The target is a STAS/SEC14 domain-containing protein from Zetaproteobacteria, with the sequence: MAIERIFFREDNFVLTVIYGRLTNAEIGEHVIQMNREYAACSALVELADCRYLHDISALSSDGLMISAGMEKGQLRTAGSKGAIVVANDVVFGLARVYAAIAAQSRIDSRVYRDLDEAVDWLGMGHLKQAIHTEAEARNV

The starting design is a minibinder of 63 residues: MTEHERKARTLRAMIAELRRMLGSPPRPFEGAYLDILLLANEIGSPDGVAEANELYDAYERAQ

Predicted complex (target, then binder):
């Protein structure tokens, strides 16, 4: 499993940790599950930590862009912020295109190279220790 | 010619086309950019990644 989610219910926030090897099917399934599980959560804030994503050989441009488009028209994304955190230049490029499409569905979507900066921008500074703990648990 | 050499030649051609598109973008720039990143990663070309990112930076500034 290359994608895991931790829901911080009281904060209306989801930490998504993406690691190892990722496929377009997994991204699509993640978005579908987010849309279904959090359908009633207005303006759900999401941080996708991709720092431990190492293998993108199974990704395609069309699949990535299609998955980003599936965030449109959702109560959870309308009025929300999204952040993607990355560790290398290839994943940075993938993330910036995803974020540009996702920004059409949200207030704003940004890419960061530093986890703490992303957390602060999302207004989740009080969760930094918990976010670091959960993210580091999936550093495999 | 090896498969690596063929792919590297394709990468150079794709980057040249992306650079040309900056002045006249009749096609989706994002898709072309992503295809370049994926190929550059596949053949291990950090220079290709850096050049593609530079072109996307220019694209973003023009938006």
């Amino acid at each position: 499993m290359a994608i895991e989610r931790i829901f911080f219910r009281e904060d209306n926030f989801v930490l998504t940790v993406i690691y190892g090897r990722l496929t377009n099917a997994e991204i699509g399934e993640h978005v579908i599950q987010m849309n279904r599980e959090y359908a009633a959560c207005s303006a759900l804030v999401e941080l996708a930590d991709c720092r431990y994503l190492h293998d993108i050989s199974a990704l395609s441009s069309d699949g990535l862009m299609i998955s980003a488009g599936m965030e449109k028209g959702q109560l959870r994304t309308a009025g929300s912020k999204g952040a993607i955190v990355v560790a290398n230049d290839v994943v940075f490029g993938l993330a910036r295109v995803y974020a540009a499409i996702a920004a059409q569905s949200r207030i704003d979507s940004r890419v960061y190279r530093d986890l703490d900066e992303a957390v602060d921008w999302l207004g989740m500074g009080h969760l930094k220790q918990a976010i670091h703990t959960e993210a580091e648990a999936r550093n495999v | 010619m090896t498969e690596h050499e063929r792919k590297a030649r394709t990468l150079r051609a794709m980057i040249a086309e992306l650079r040309r598109m900056l002045g006249s973008p009749p096609r989706p720039f994002e898709g072309a950019y992503l295809d370049i990143l994926l190929l550059a990663n596949e053949i291990g070309s950090p220079d290709g990644v850096a050049e593609a990112n530079e072109l996307y930076d220019a694209y973003e500034r023009a938006q």

The site combines a largely nonpolar helical surface of the target (V90, G93, L94, V97) with a neighbouring stretch of loop and helix (I56, L59, S60, S61, M65), and includes the charged D89 and R96. The binder covers the nonpolar part with helix 2 and reaches the charges with helix 3. Every structure and binding outcome described here is computed, and none has been measured. Each variant mutates the incumbent, the best binder design so far, and is compared with it.

The first variant combines L34->A and Y56->E. In the starting design, L34 lies against target S61, L64, M65, L94 and V97, and Y56 against target R96 and V97. The variant is predicted to bind more weakly and is set aside. It cannot be placed reliably on the target. Loss of nonpolar surface from both helices is a plausible cause, although this comparison does not separate the mutations.

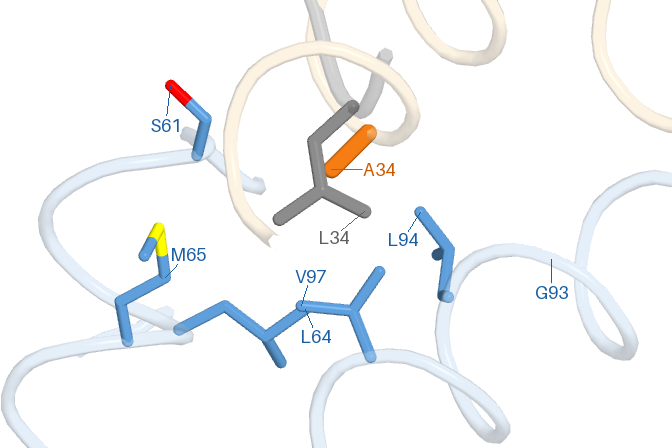
L34->A overlaid on the earlier pose near target M65, L94 and V97, with the old side chain gray, the new one orange and target residues blue. Throughout, dashed lines are the polar contacts of just the one model drawn; some don't hold up in repeat predictions, and the text doesn't count them.

L38->F and N53->H alter a leucine that touches target L59 and S60 and an asparagine that hydrogen-bonds to the backbone of target D89. This pair is predicted to bind more tightly and becomes the incumbent. F38 additionally reaches target I56, S61 and L94, while H53 keeps the backbone bond and adds contact with target F92. Either ring could supply the gain through added packing.

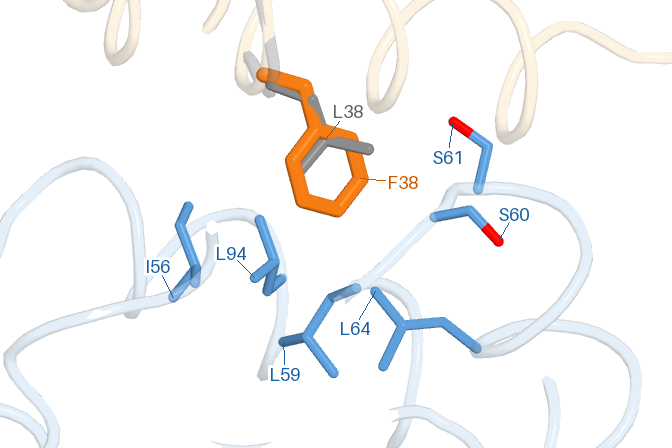
L38->F beside target I56, L59, S60 and L94.

Y33->I is next paired with L34->A. The tyrosine covers target G93, R96 and V97, and the leucine occupies the patch around target M65 and L94. Predicted binding is much tighter, and both mutations are carried forward. I33 touches only target V97, and A34 target S61 and V97, but binder P28 now meets target M65 and binder E30 meets target A100. Smaller side chains may let helix 2 settle more favorably.

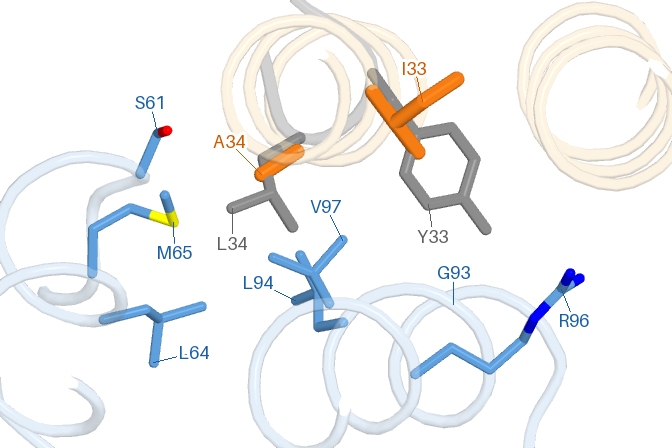
Y33->I and L34->A with target S61, M65, R96 and V97.

E30->K reverses the charge of a residue resting on target V97 and A100, while I33->V shortens another neighbour of target V97. The result is predicted to bind far more weakly, and the incumbent stands. With no dependable pose, the explanation is tentative: lysine may be unwelcome in the region of target R96, or valine may be too short to pack well.

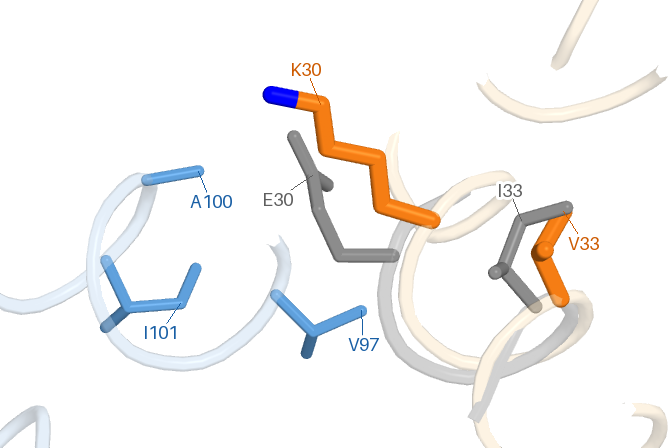
E30->K and I33->V overlaid on the earlier pose near target V97, A100 and I101.

The single mutation Y56->D replaces the ring that lies against target R96 and V97. It is rejected, since the variant is expected to bind much more weakly. No clear binding arrangement emerges, as with the earlier variant carrying glutamate here. The position seems to need the packing surface of tyrosine, for which an acid is a poor substitute even beside an arginine.

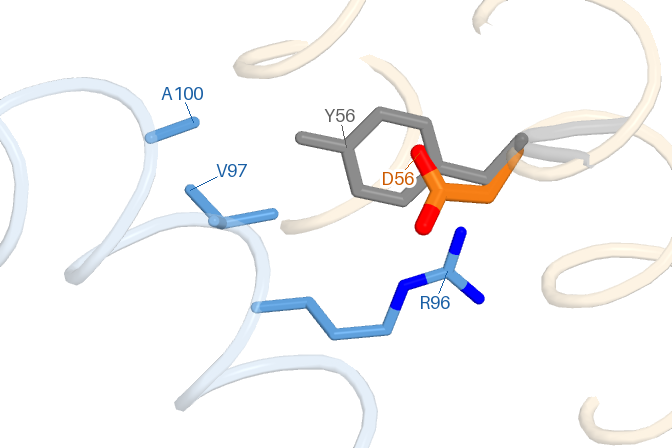
Y56->D overlaid on the earlier pose near target R96, V97 and A100.

L37->Y and V49->L enlarge residues that sit on target G93 and L94 and on target D89 and V90, respectively. The variant is predicted to bind more weakly and is not retained. Both positions keep their partners, and binder Y56 gains a hydrogen bond to the backbone of target R96. However, binder E30 leaves target V97 and A100, and binder H53 loses its backbone bond to target D89, suggesting that the added bulk displaces the binder.

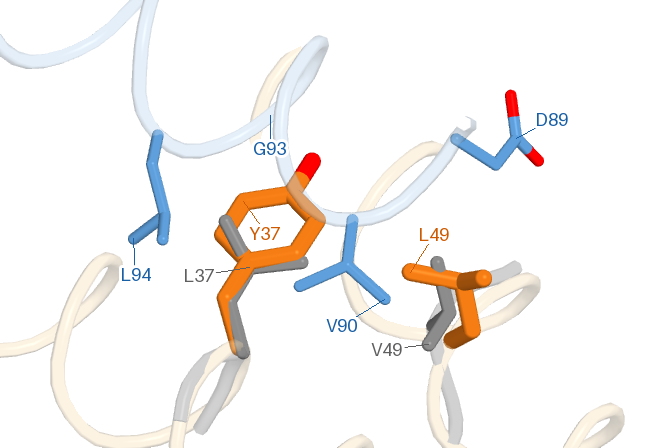
L37->Y and V49->L against target D89, V90, G93 and L94.

F38->L restores the original residue where phenylalanine now touches target I56, L59, S60, S61, L64 and L94. The reversion is predicted to bind more tightly and takes over as incumbent. Leucine contacts just target L59, S60 and L94, so fit appears to matter more than reach. By inference, the earlier gain came from N53->H, although that mutation is never tested alone.

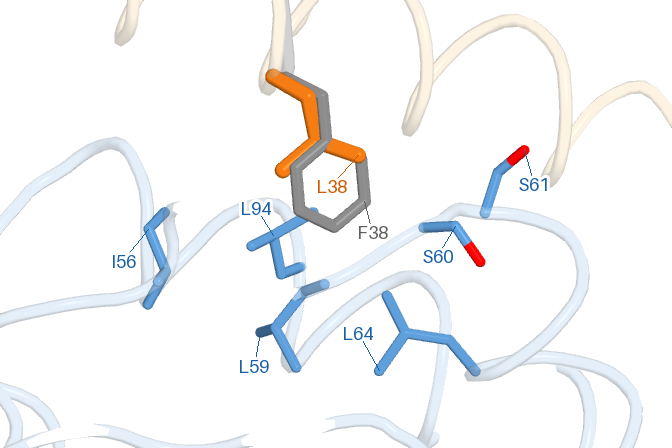
F38->L beside target L59, S60 and L94.

G31->A and E60->Q change a glycine that only grazes target S61 and M65 and a glutamate that forms a salt bridge with target R96. Tighter binding is predicted, and both are kept. A31 rests against target M65 and Q60 hydrogen-bonds to target R96, while binder P28 and A34 lose contact with target M65 and V97, respectively. Alanine may add packing and stabilize the helix, but its share of the gain is unresolved.

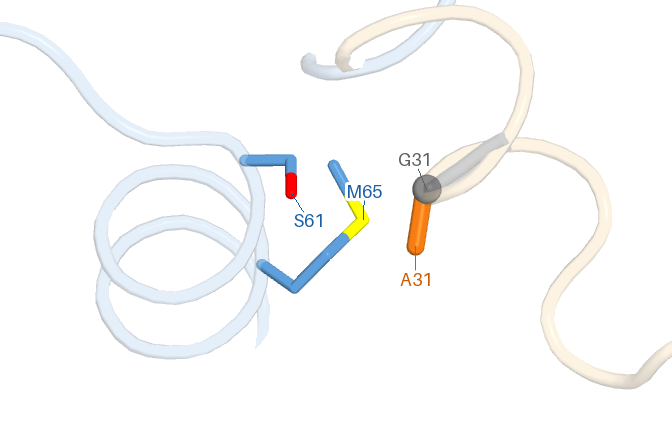
G31->A next to target S61 and M65.

R27->N, at a loop position with no lasting target contact, accompanies I33->Y, at a residue touching target V97. This variant is predicted to bind far more weakly and is dropped. N27 reaches target M65, and Y33 lies on target G93 and V97 and hydrogen-bonds to R96. Meanwhile, binder E30 loses target M65 and I101, and binder A31 also loses M65. Either mutation could be unsettling this end of helix 2.

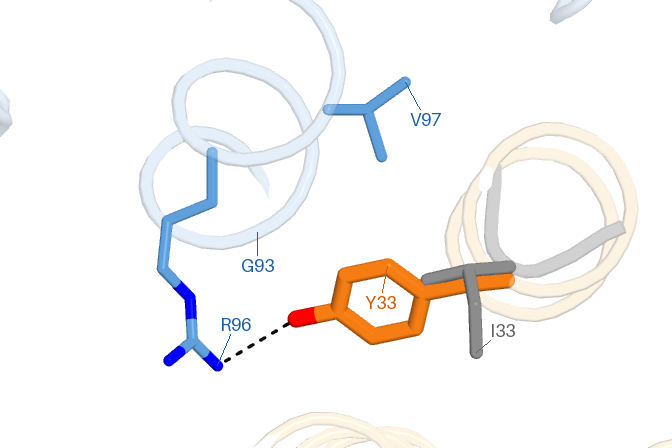
I33->Y with target G93, R96 and V97.

In another variant, L37->Y is joined by N41->Y. The leucine covers target G93 and L94, and the asparagine target I56 and V90. Modelled binding is much weaker, so neither is adopted. Y37 adds target V90, and Y41 adds target S57 and a bond to the backbone of I56, but binder I33 and E30 lose target V97 and A100, respectively. As before with tyrosine at 37, crowding may lever the helix away.

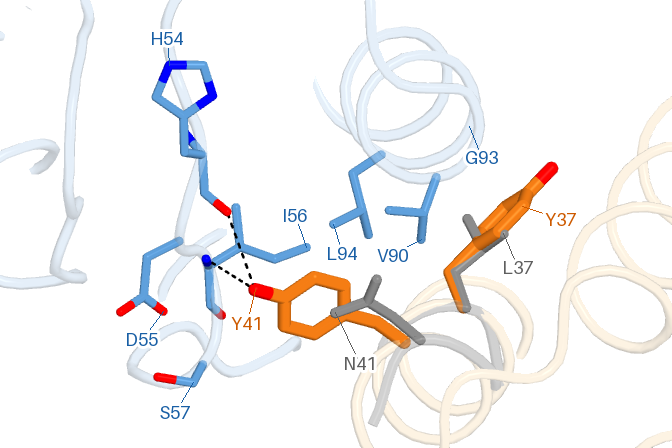
L37->Y and N41->Y among target I56, S57, V90, G93 and L94.

D35->A removes a side chain that hydrogen-bonds to target S61, and L37->R replaces the leucine over target G93 and L94. Together they give a design predicted to bind far more weakly, leaving the incumbent in place. Its position on the target is uncertain. Burying a charge against nonpolar surface is probably costly, and the missing hydrogen bond may contribute.

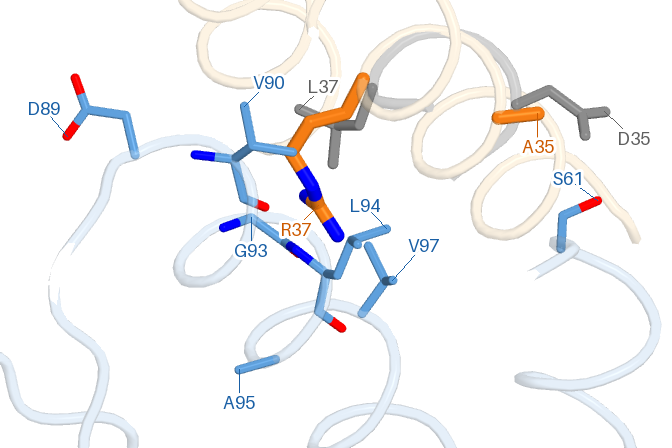
D35->A and L37->R overlaid on the earlier pose near target S61, G93 and L94.

N41->S and Q60->R affect the asparagine on target I56 and V90 and the glutamine bonded to target R96. The prediction is for weaker binding, and the pair is discarded. S41 retains only target V90, while R60 brings a positive charge close to target R96, which loses a hydrogen bond it makes with binder H53 in the incumbent. Both reduced packing and repulsion are plausible causes.

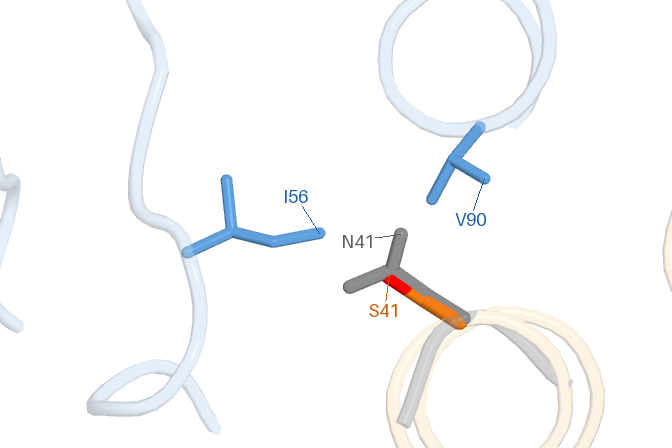
N41->S beside target I56 and V90.

E30->I is tested with N41->E. At this stage E30 lies across target M65, V97, A100 and I101, and N41 still touches target I56 and V90. The variant is predicted to bind much more weakly and is rejected. I30 keeps only target V97 and I101, whereas E41 keeps both partners. Binder H53 loses target F92 and R96, and binder Y56 trades target V97 for a backbone bond to R96. The shorter reach of isoleucine, or an acid beside nonpolar residues, may shift both helices.

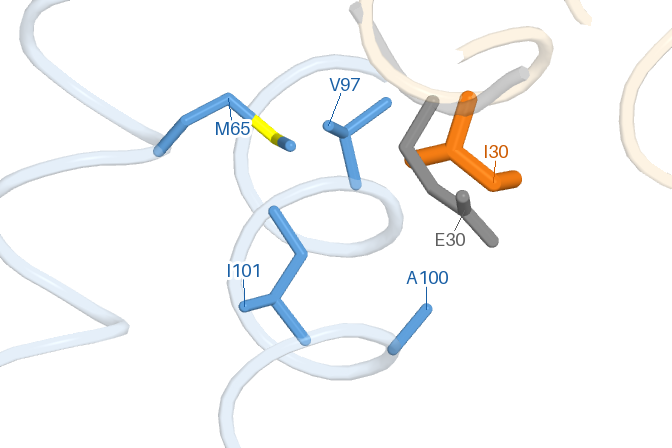
E30->I with target M65, V97, A100 and I101.

R27->N is then made alone, changing the loop arginine that has no persistent partner on the target. Far weaker binding is predicted, so arginine stays. N27 also lacks a stable contact, yet binder E30 loses target M65, V97 and A100. Outside the site, binder R6 forms a salt bridge with target E29 and binder R9 approaches target R36, suggesting an altered pose. Local contacts do not explain this effect, but it means that the earlier loss cannot be assigned to I33->Y.

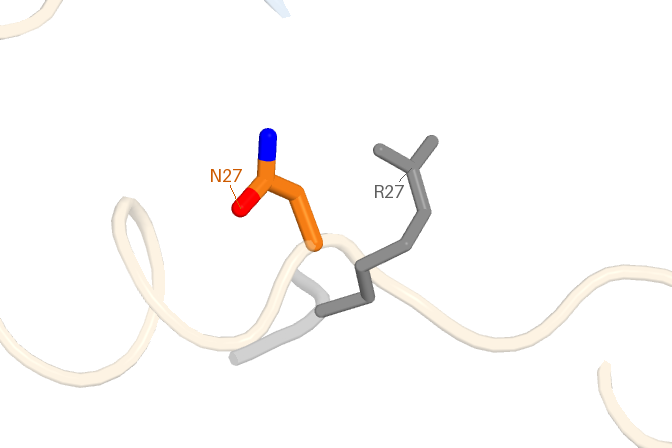
R27->N in the binder loop, with no target residue near enough to be drawn.

A34->Y introduces a large ring where alanine touches only target S61. This design is expected to bind much more weakly and is not kept. Y34 contacts target S61, L64, M65, L94 and V97 and hydrogen-bonds to the backbone of target L94 and Y98, while binder E30 loses target A100. That contact is also absent with the original leucine at 34, so bulk here may prevent close seating of the helix.

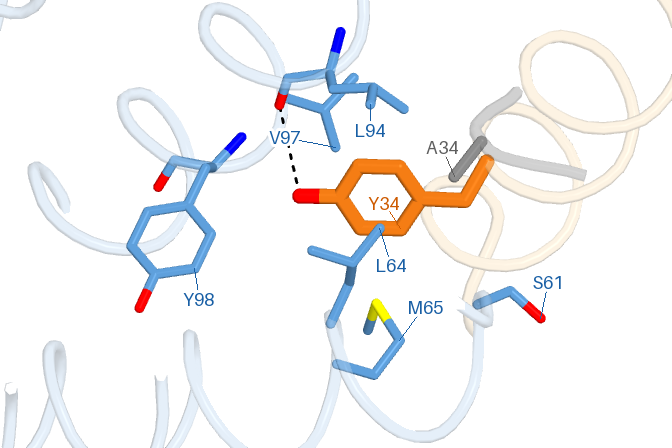
A34->Y among target S61, M65, L94, V97 and Y98.

H53->L and D57->Q both lie in helix 3. The histidine touches target F92 and hydrogen-bonds to target R96 and the D89 backbone, and the aspartate forms a salt bridge with target R96. The incumbent is retained, as the variant is predicted to bind far more weakly. L53 merely touches target D89, Q57 has no regular partner, and binder E30 and A31 lose target M65. Dismantling the polar network is the likely cause.

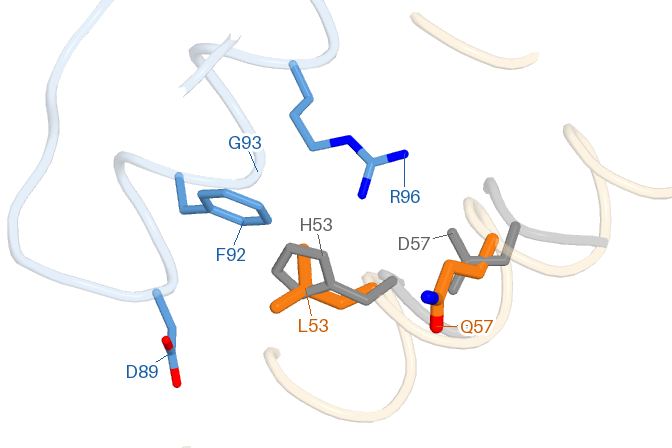
H53->L and D57->Q near target D89, F92 and R96.

D57->Y changes only the aspartate paired with target R96. Computed binding is much weaker, and the mutation is set aside. Y57 hydrogen-bonds to the arginine, but binder Y56 loses target V97 and binder E30 loses target M65 and A100. Taken with the glutamine variant, this suggests that a neutral side chain cannot replace the charge at 57.

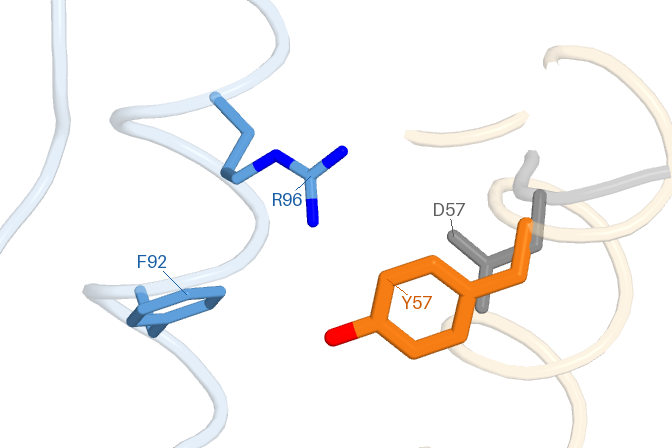
D57->Y beside target F92 and R96.

L38->Y replaces the leucine on target L59, S60 and L94. The variant is predicted to bind far more weakly, so leucine remains. Y38 keeps these partners and adds target I56 and a bond to the S60 backbone, but binder E30 loses target A100 and I101, and binder A31 loses target M65. Like phenylalanine, tyrosine appears to fit less well despite touching more of the target.

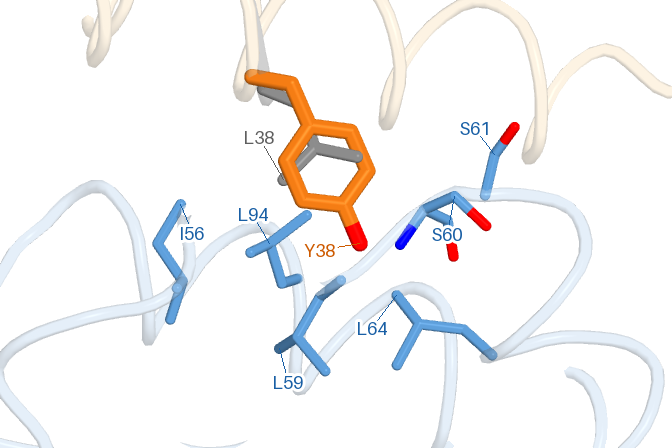
L38->Y with target I56, L59, S60 and L94.

The best design overall carries G31->A, Y33->I, L34->A, N53->H and E60->Q. Its interface is modelled with confidence, and it is predicted to bind much more tightly than the starting design. Its sequence is: MTEHERKARTLRAMIAELRRMLGSPPRPFEAAIADILLLANEIGSPDGVAEAHELYDAYQRAQ

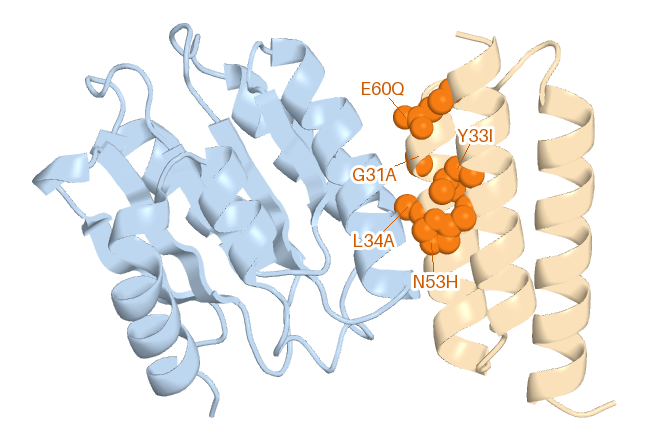
The final complex, with the target pale blue, the binder pale orange and the side chains that differ from the start as orange spheres.

Against this target, the predictions favor a helix 2 with small or aliphatic side chains on its binding face: alanine at 31 and 34 beside target M65 and S61, isoleucine at 33 on target V97, and leucine at 37 and 38 over target G93, L94 and the L59–S60 loop. Polar residues complete this face, with binder D35 bonded to target S61, N41 against target I56 and V90, and E30 spanning target M65, V97, A100 and I101. Loss of the E30 contacts repeatedly accompanies weaker predicted binding.

On helix 3, the favored arrangement places binder V49 on target D89 and V90 and surrounds target R96 with a hydrogen-bonding histidine at 53, an aromatic ring at 56, an acid at 57 and a neutral amide at 60. Binder R27 is also worth preserving despite its lack of a steady contact. Single mutations argue against aromatic rings at 34 and 38, an acid at 56 and loss of the charge at 57. Paired mutations argue, less certainly, against extra bulk at 37, 41 and 49 and positive charge at 30, 37 and 60. In general, the predictions favor side chains that let both helices sit on the site together over larger ones that gain contacts only locally.